User: The target is 2-keto-4-pentenoate hydratase from an unclassified Achromobacter.

Target sequence: MVRVEPEIAFELAHDLPARDEPYSHAEIDAAITGARLALEVLGCRYAAPEHASLPELLADHMFNAGLVLGPRIASPDAAPANMAITLSVDGAEVEQHAGIHPNGHAKAGLYWLANFLREQGLGLTAGQHVITGSYAGYLDVPANRDVELAYGDLGILKVRFSFR

Starting binder: MSLEELVERAFEILEKAEKNNEPPSEEEKEVVGEALRKKLAEYLSPEGKRGVIDAHKAQRFVEVVDEYLSRGMSEDDVRFFKEALEAFQ

The two are predicted to dock like this:
């Protein structure tokens, strides 16, 4: 089984460098090339993850997350606060989740991040992908099977994890 | 003050608090908080590199740190802050 989180990924078209003044939402929006369906692939770097502290676990996930990019959505604003997440395996639906964005807005974390980094004298750079929270917590999906995740009306992310 | 010096001071504050079983002062908590925020930001900001950034988990981490700093720091809180600071090494 592979542990994944269904999210939206935003891609930066140009830099949002450090500066003294806060970035407005409009300035951040202008820096986005677009958005895609995304699947964060969670690794476990700790031998006994139940012994890791909450800060250590959050840091590990932030550094060691894999990313599967799905199709582009209609616009960076297309993702609703709520949408069903439907898992299909080998063409058969096996689970459906009522998906709720943790911030109520798919771009909220990006707006926070741009200003968090700016305040620290750092920034975002063109080409980076920013994922902003799972609509359904984490899901366990089978390896060596054709997996599809339908994100409400936005589209379908298809993936196959190949293990030996 | 360099980030390295800031982190060193934060470790000294946390070690002292642990050794003496006393919470850090308000000024000392500001040093610890600044060190954690700057290390997180450095960790997230790839120098000239492409990558994935998990903004939601980063925001949650800062919220957890801020929560611990805003209430009195227990022995467990001091241990958590040391572990967090080490996690970004």
């Amino acid at each position: 089984m592979v542990r994944v989180e269904p999210e939206i990924a935003f891609e930066l078209a140009h830099d949002l460098p450090a500066r003294d003044e806060p970035y407005s939402h409009a300035e951040i929006d202008a820096a986005i090339t677009g958005a895609r369906l995304a699947l964060e692939v969670l690794g476990c770097r700790y031998a006994a993850p139940e012994h890791a502290s909450l800060p250590e676990l959050l840091a590990d996930h932030m550094f060691n997350a894999g990313l599967v990019l799905g199709p582009r959505i209609a616009s960076p604003d297309a993702a609703p606060a709520n949408m069903a997440i439907t898992l299909s395996v080998d063409g058969a639906e096996v689970e459906q989740h009522a998906g709720i964005h943790p911030n109520g807005h798919a771009k909220a974390g990006l707006y926070w991040l741009a200003n968090f980094l700016r305040e620290q004298g750092l920034g975002l750079t063109a080409g980076q992908h920013v994922i902003t929270g799972s609509y359904a917590g984490y899901l366990d999906v089978p390896a060596n099977r054709d997996v599809e995740l339908a994100y409400g009306d936005l589209g379908i992310l298809k993936v196959r994890f190949s293990f030996r | 003050m360099s980030l390295e010096e800031l982190v060193e001071r934060a470790f000294e504050i946390l070690e002292k608090a642990e050794k003496n079983n006393e919470p850090p002062s308000e000024e000392e908590k500001e040093v610890v908080g600044e060190a954690l925020r700057k290390k997180l930001a450095e960790y997230l900001s790839p120098e000239g590199k492409r990558g994935v950034i998990d903004a939601h988990k980063a925001q949650r981490f800062v919220e957890v740190v801020d929560e611990y700093l805003s209430r009195g720091m227990s022995e467990d809180d001091v241990r958590f802050f040391k572990e967090a600071l080490e996690a970004f090494q």

Expert: All structures and binding effects here are computed predictions, not laboratory measurements.

User: Is binding gained or reduced with the binder mutations Lys19→Arg, Ser45→Leu and Gln59→Arg? Lys19 has no lasting contact, loop residue Ser45 touches target Leu122, and Gln59 touches target Trp112.

Expert: Gained, by prediction, so this becomes the current lead. Leu45 reaches target Leu117 as well as Leu122, Arg59 keeps Trp112, and Arg19 stays clear. Extra hydrophobic packing may help, though no mutation is isolated.

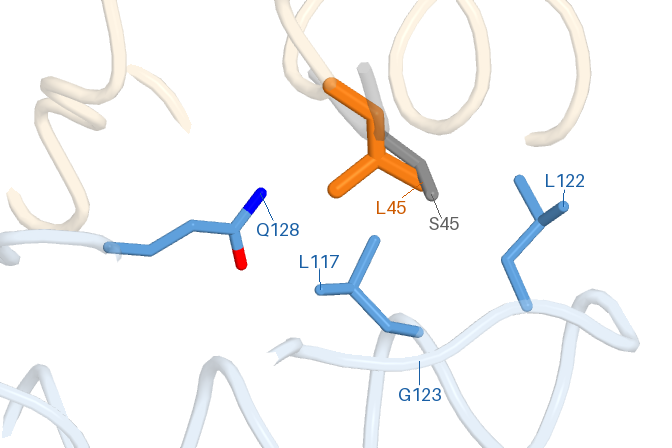
Ser45→Leu, old side chain gray and new orange, with target Leu117, Leu122 and Gln128 in blue. Only one of the repeated predictions is pictured each time, with dashes for its possible hydrogen bonds; a bond that most other predictions lack is treated as absent in the text.

User: Would Glu42→Gly, Ile53→Val and Phe61→Leu hurt? Glu42 and Phe61 graze target Leu122 and Leu58 respectively. Strand residue Ile53 packs against target Leu113 and Gln128 and pairs backbones with His129 and Ile131.

Expert: Yes, they're predicted to hurt. Leu61 settles against target Leu58, while Val53 keeps the pairing but loses Gln128. Valine may be too short, and glycine may loosen the binder's second helix.

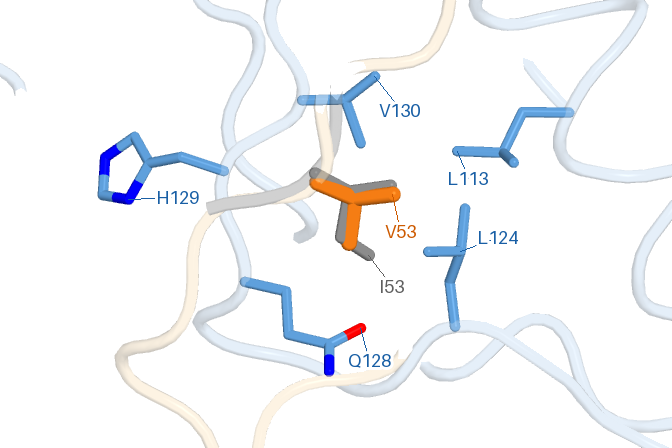
Ile53→Val beside target Leu113, Gln128 and His129.

User: Is the effect of Arg37→Gly, Arg50→Leu and Val52→Ile positive, negative or null? Arg37 rests on target Phe116, Arg50 hydrogen-bonds to target Ala65's backbone, and Val52 touches target Leu67 and Ile131.

Expert: Negative, in the predictions. Gly37 hardly reaches the target, Leu50 loses the hydrogen bond, and Ile52 keeps only target Leu67. Any of these losses could matter.

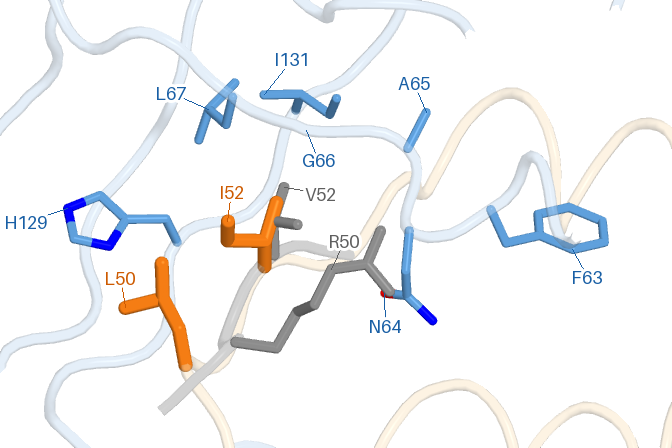
Val52→Ile and Arg50→Leu near target Ala65, Leu67 and Ile131.

User: Do Leu44→Glu, Leu45→Ile and Arg59→Leu gain or reduce binding? Leu44 brushes target Met62, Leu113 and Phe116, Leu45 meets target Leu117 and Leu122, and Arg59 lies on target Trp112.

Expert: Predicted binding is reduced. Leu59 keeps target Trp112, but Ile45 loses Leu122 and Glu44 makes no stable contact. A carboxylate probably suits that greasy patch poorly.

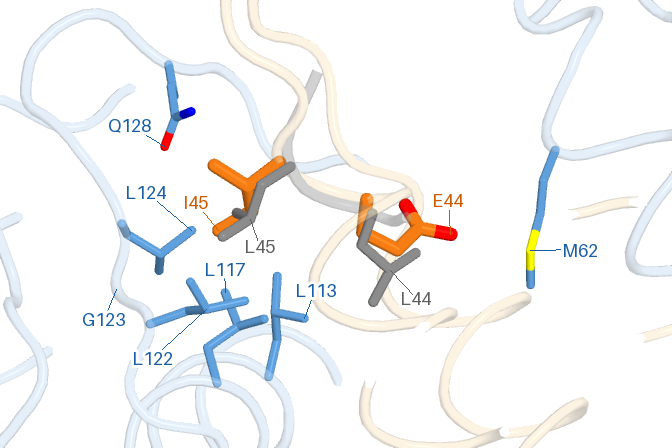
Leu45→Ile and Leu44→Glu near target Met62, Leu113, Leu117 and Leu122.

User: Would Val52→Ala, His56→Tyr and Tyr68→Ser hurt? Val52 touches target Leu67 and Ile131. His56, early in the third helix, meets target Pro102, Thr132 and Gly133. Tyr68 has no lasting contact.

Expert: No, they should help, by prediction, and this mutant becomes the current lead. Ala52 adds target His129, Tyr56 adds packing against target Asn103, and Ser68 stays clear. Plausibly the smaller residue lets the strands sit closer while the larger ring covers more loop surface.

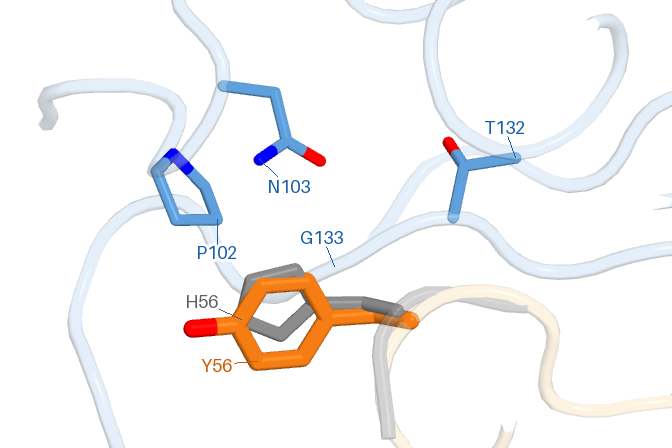
His56→Tyr against target Pro102, Asn103, Thr132 and Gly133.

User: Are Tyr43→Trp and Lys49→Arg positive, negative or null for affinity? Tyr43 leans on target Phe63, and Lys49 has no persistent partner.

Expert: Roughly null, as modelled, so the current lead stays. Trp43 adds target Met62, and Arg49 finds no partner. The site apparently accepts either ring.

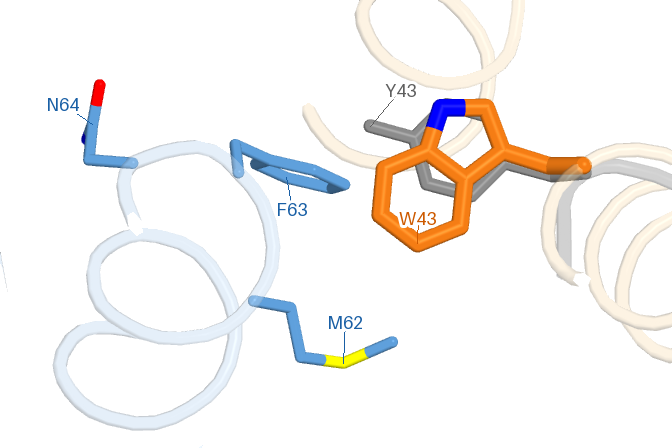
Tyr43→Trp beside target Met62 and Phe63.

User: Is binding gained or reduced with Arg37→Leu, Ile53→Trp and Asp54→Tyr? Arg37 touches target Phe116, Ile53 touches target Leu113 and Gln128, and Asp54 lies on target Ile131 near the like-charged Glu5, Glu7 and Glu40.

Expert: Greatly reduced, by prediction. Leu37 keeps target Phe116, Trp53 spreads to target Leu117, Leu124 and Val130, and Tyr54 hydrogen-bonds to target Asn64. However, binder Leu45 and Ala52 lose packing. The big rings may displace their neighbours, outweighing any relief of charge repulsion.

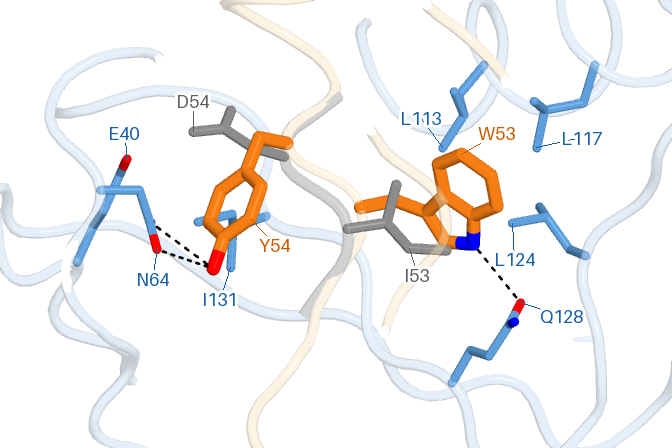
Ile53→Trp and Asp54→Tyr among target Glu40, Asn64, Leu113 and Leu117.

User: Would Leu45→Phe, Lys57→Arg and Arg59→His hurt? Leu45 meets target Leu117 and Leu122, and Arg59 target Trp112. Lys57 forms salt bridges with target Glu5 and Glu40 and touches Leu58 and His61.

Expert: Yes, they're expected to hurt. Phe45 trades both leucines for target Gly123, Arg57 keeps the bridges but loses target Leu58, and His59 retains target Trp112. The rigid ring at 45 may fit poorly.

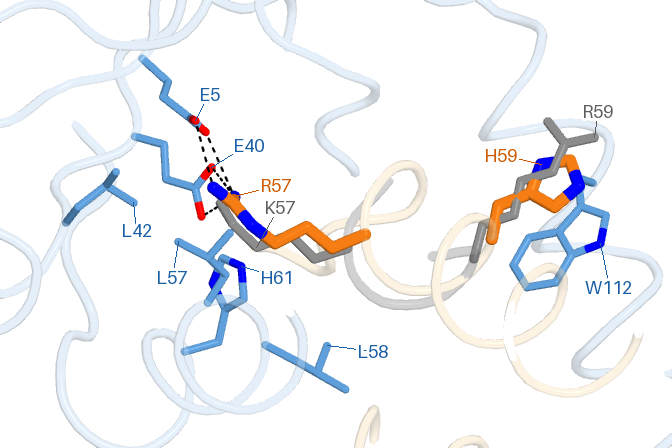
Lys57→Arg and Arg59→His with target Glu5, Glu40, His61 and Trp112.

User: Is the effect of Arg37→Met, Ala41→Ser and Val64→Ile positive, negative or null? Arg37 and Ala41 share target Phe116, Ala41 also meets Gln120, and Val64 grazes target Leu54.

Expert: The predicted effect is negative. Ile64 packs against target Leu54 and Ser41 keeps its partners, but Met37 only skims target Phe116 and Gln120. Weaker, more polar coverage of that aromatic ring could be responsible.

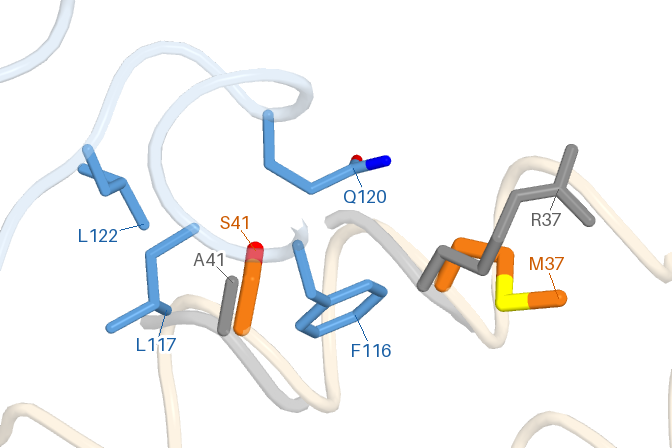
Ala41→Ser and Arg37→Met near target Phe116 and Gln120.

User: Do Ala55→Leu and Phe80→Met gain or reduce binding? Ala55 sits against target Gly109 and Leu113 and bonds backbone to backbone with Ile131. Phe80, in the fourth helix, touches target Pro55.

Expert: Predicted binding falls sharply. Leu55 adds target Leu110, Trp112, Val130 and Thr132, and Met80 adds target Leu54. Yet binder Ile53 loses target Gln128, and binder Tyr56 loses Thr132. Leucine probably overfills a tight space.

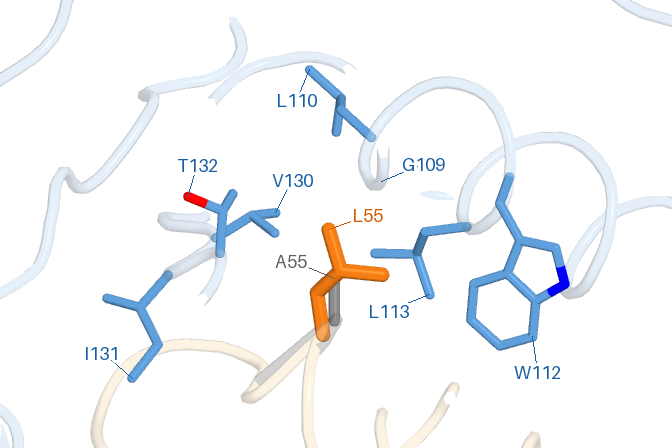
Ala55→Leu among target Gly109, Trp112, Leu113 and Val130.

User: Would Glu42→Leu, Phe61→Ile and Val64→Ala hurt? Glu42 grazes target Leu122, Phe61 rests on target Leu58, and Val64 grazes target Leu54.

Expert: Yes, they're predicted to hurt. Leu42 and Ala64 pack more fully, and Ile61 adds target Leu57 and His61. But binder Leu40 loses target Phe116, and binder Tyr43 swaps target Phe63 for Met62. Removing the ring may disturb how the helices sit.

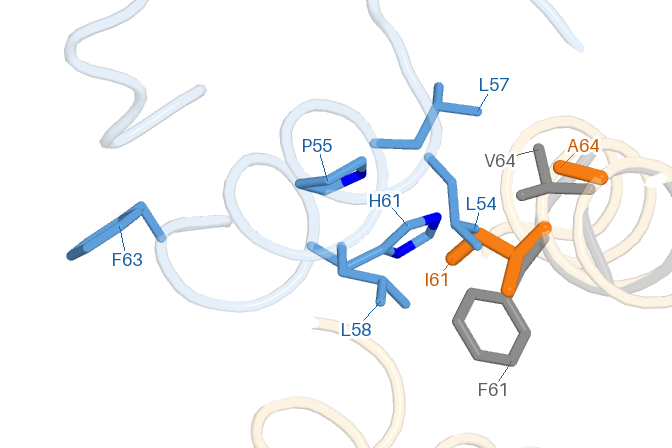
Phe61→Ile and Val64→Ala near target Leu54, Leu57, Leu58 and His61.

User: Are Leu45→Tyr, Ala55→Gln and Tyr56→Ile positive, negative or null? Leu45 touches target Leu117 and Leu122, Ala55 target Gly109 and Leu113, and Tyr56 the target loops at Pro102 and Thr132.

Expert: Strongly negative, as computed. Tyr45 loses target Leu117, Gln55 hydrogen-bonds to target Thr132's backbone but loses Leu113, and Ile56 loses target Pro102 and Asn103. Crowding at 55 is again plausible, alongside the lost packing.

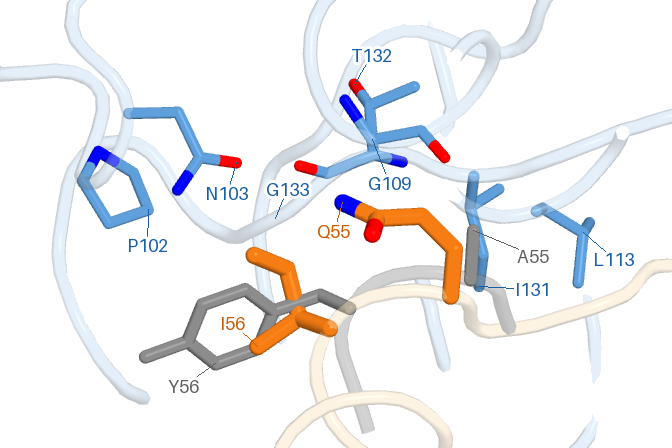
Ala55→Gln and Tyr56→Ile with target Pro102, Asn103, Gly109 and Thr132.

User: Is binding gained or reduced with Leu40→Phe, Ala41→Tyr and Val62→Ala? All three touch target Phe116, with Ala41 also meeting Gln120 and Val62 meeting Trp112.

Expert: Much reduced, by prediction, and the binder shifts position. Phe40 moves to target His61, Tyr41 trades target Gln120 for Leu117, and Ala62 scarcely reaches its old partners. The cluster around target Phe116 seems sensitive to side-chain size.

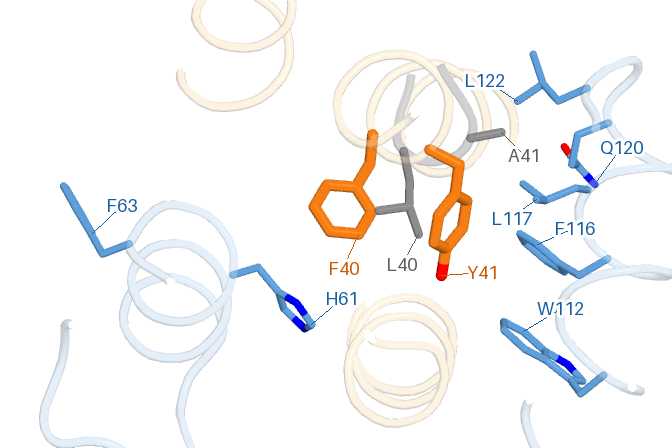
Ala41→Tyr and Leu40→Phe near target His61, Phe116 and Leu117.

User: Would Leu45→Gln and Lys57→Glu hurt? Leu45 packs against target Leu117 and Leu122, while Lys57 bridges to target Glu5 and Glu40 and touches Leu58 and His61.

Expert: No, they're actually predicted to help, making this the current lead. Gln45 keeps target Leu122 and hydrogen-bonds to Gly123's backbone. Glu57 gives up the salt bridges and lies against target His61 and Met62. Binder Tyr43 gains packing and a hydrogen bond to target Ala59's backbone. These gains may compensate, but the contacts don't explain why an acid is tolerated here.

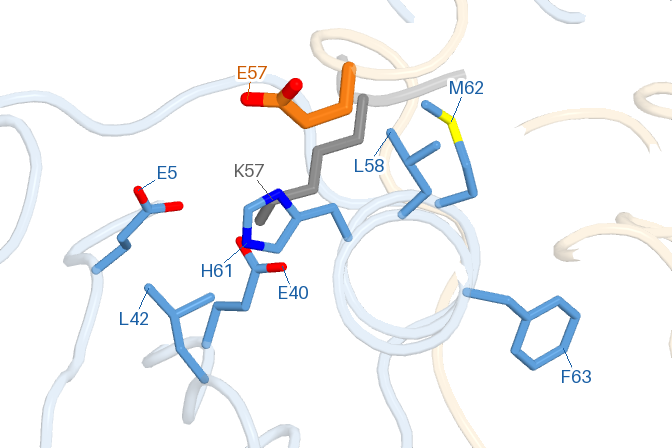
Lys57→Glu near target Glu5, Glu40, His61 and Met62.

User: Is the effect of Ala41→Arg, Leu44→Ala and Ala55→Leu positive, negative or null? Ala41 touches target Phe116 and Gln120, Leu44 target Met62, and Ala55 target Gly109 and Leu113.

Expert: Strongly negative, by prediction. No reliable bound arrangement emerges, so contacts can't be read. Crowding would fit the earlier mutants that enlarge either alanine.

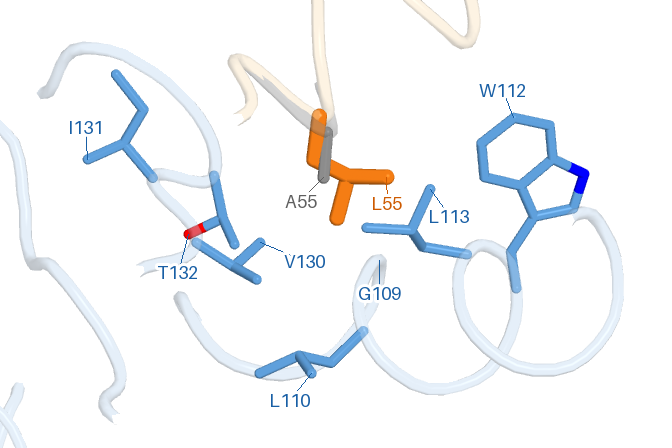
Ala55→Leu with target Gly109, Trp112 and Leu113.

User: Do Glu42→Asp, Arg50→Pro and Ala52→Leu gain or reduce binding? Glu42 brushes target Leu122, and Arg50 target Phe63 and Ala65. Ala52 touches target Leu67 and His129 and bonds to Asn64's backbone.

Expert: Predicted binding drops steeply. Asp42 changes little, Pro50 loses contact, and Leu52 adds target Ile131 but loses the Asn64 bond. Binder Tyr43 also leaves target Ala59 and Met62. Extra bulk or a stiffened loop may misalign the strand.

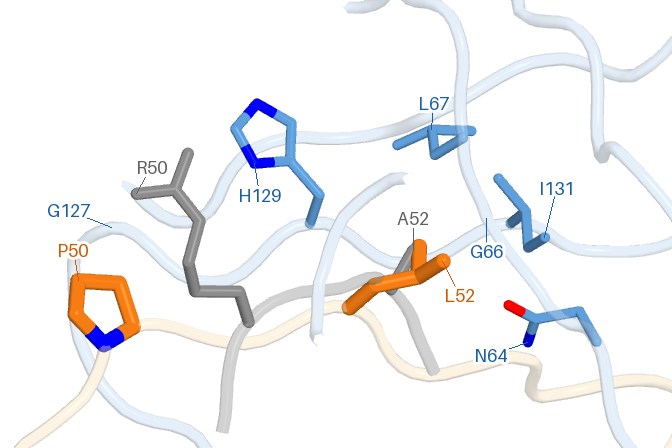
Ala52→Leu and Arg50→Pro near target Asn64, Leu67, His129 and Ile131.

User: Which design is best overall?

Expert: The current lead, carrying Lys19→Arg, Ser45→Gln, Val52→Ala, His56→Tyr, Lys57→Glu, Gln59→Arg and Tyr68→Ser. It is predicted to bind far better than the start, with a confidently modelled interface.

Final binder: MSLEELVERAFEILEKAERNNEPPSEEEKEVVGEALRKKLAEYLQPEGKRGAIDAYEARRFVEVVDESLSRGMSEDDVRFFKEALEAFQ

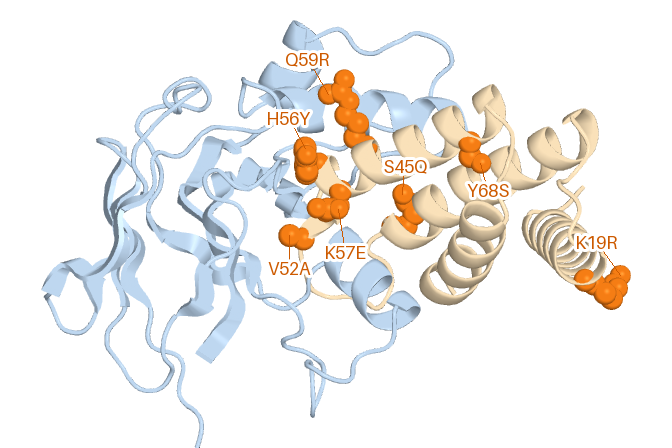
The final complex, target pale blue and binder pale orange, with side chains that differ from the start as orange spheres.

User: What does this target want from a binder?

Expert: Mutations come in groups, so individual preferences are inferences. The predictions favor a short binder strand whose backbone pairs with target His129 and Ile131, with small Ala52, medium-sized Ile53 and then a snug Ala55 against target Gly109 and Leu113.

Around target Trp112 and Phe116, they favor binder Arg37, Leu40, Ala41, Arg59 and Val62. Binder Tyr56 suits the target loops at Pro102 and Gly133. Near target Met62 and Phe63, they favor an aromatic at binder position 43, with Leu44 and Phe61. Binder position 45 suits leucine or glutamine, and the salt bridges from 57 appear dispensable.

They disfavor enlarging binder positions 41, 52 and 55, and placing rings at 45 or 53. Added contacts often accompany weaker predicted binding when neighbouring residues lose theirs.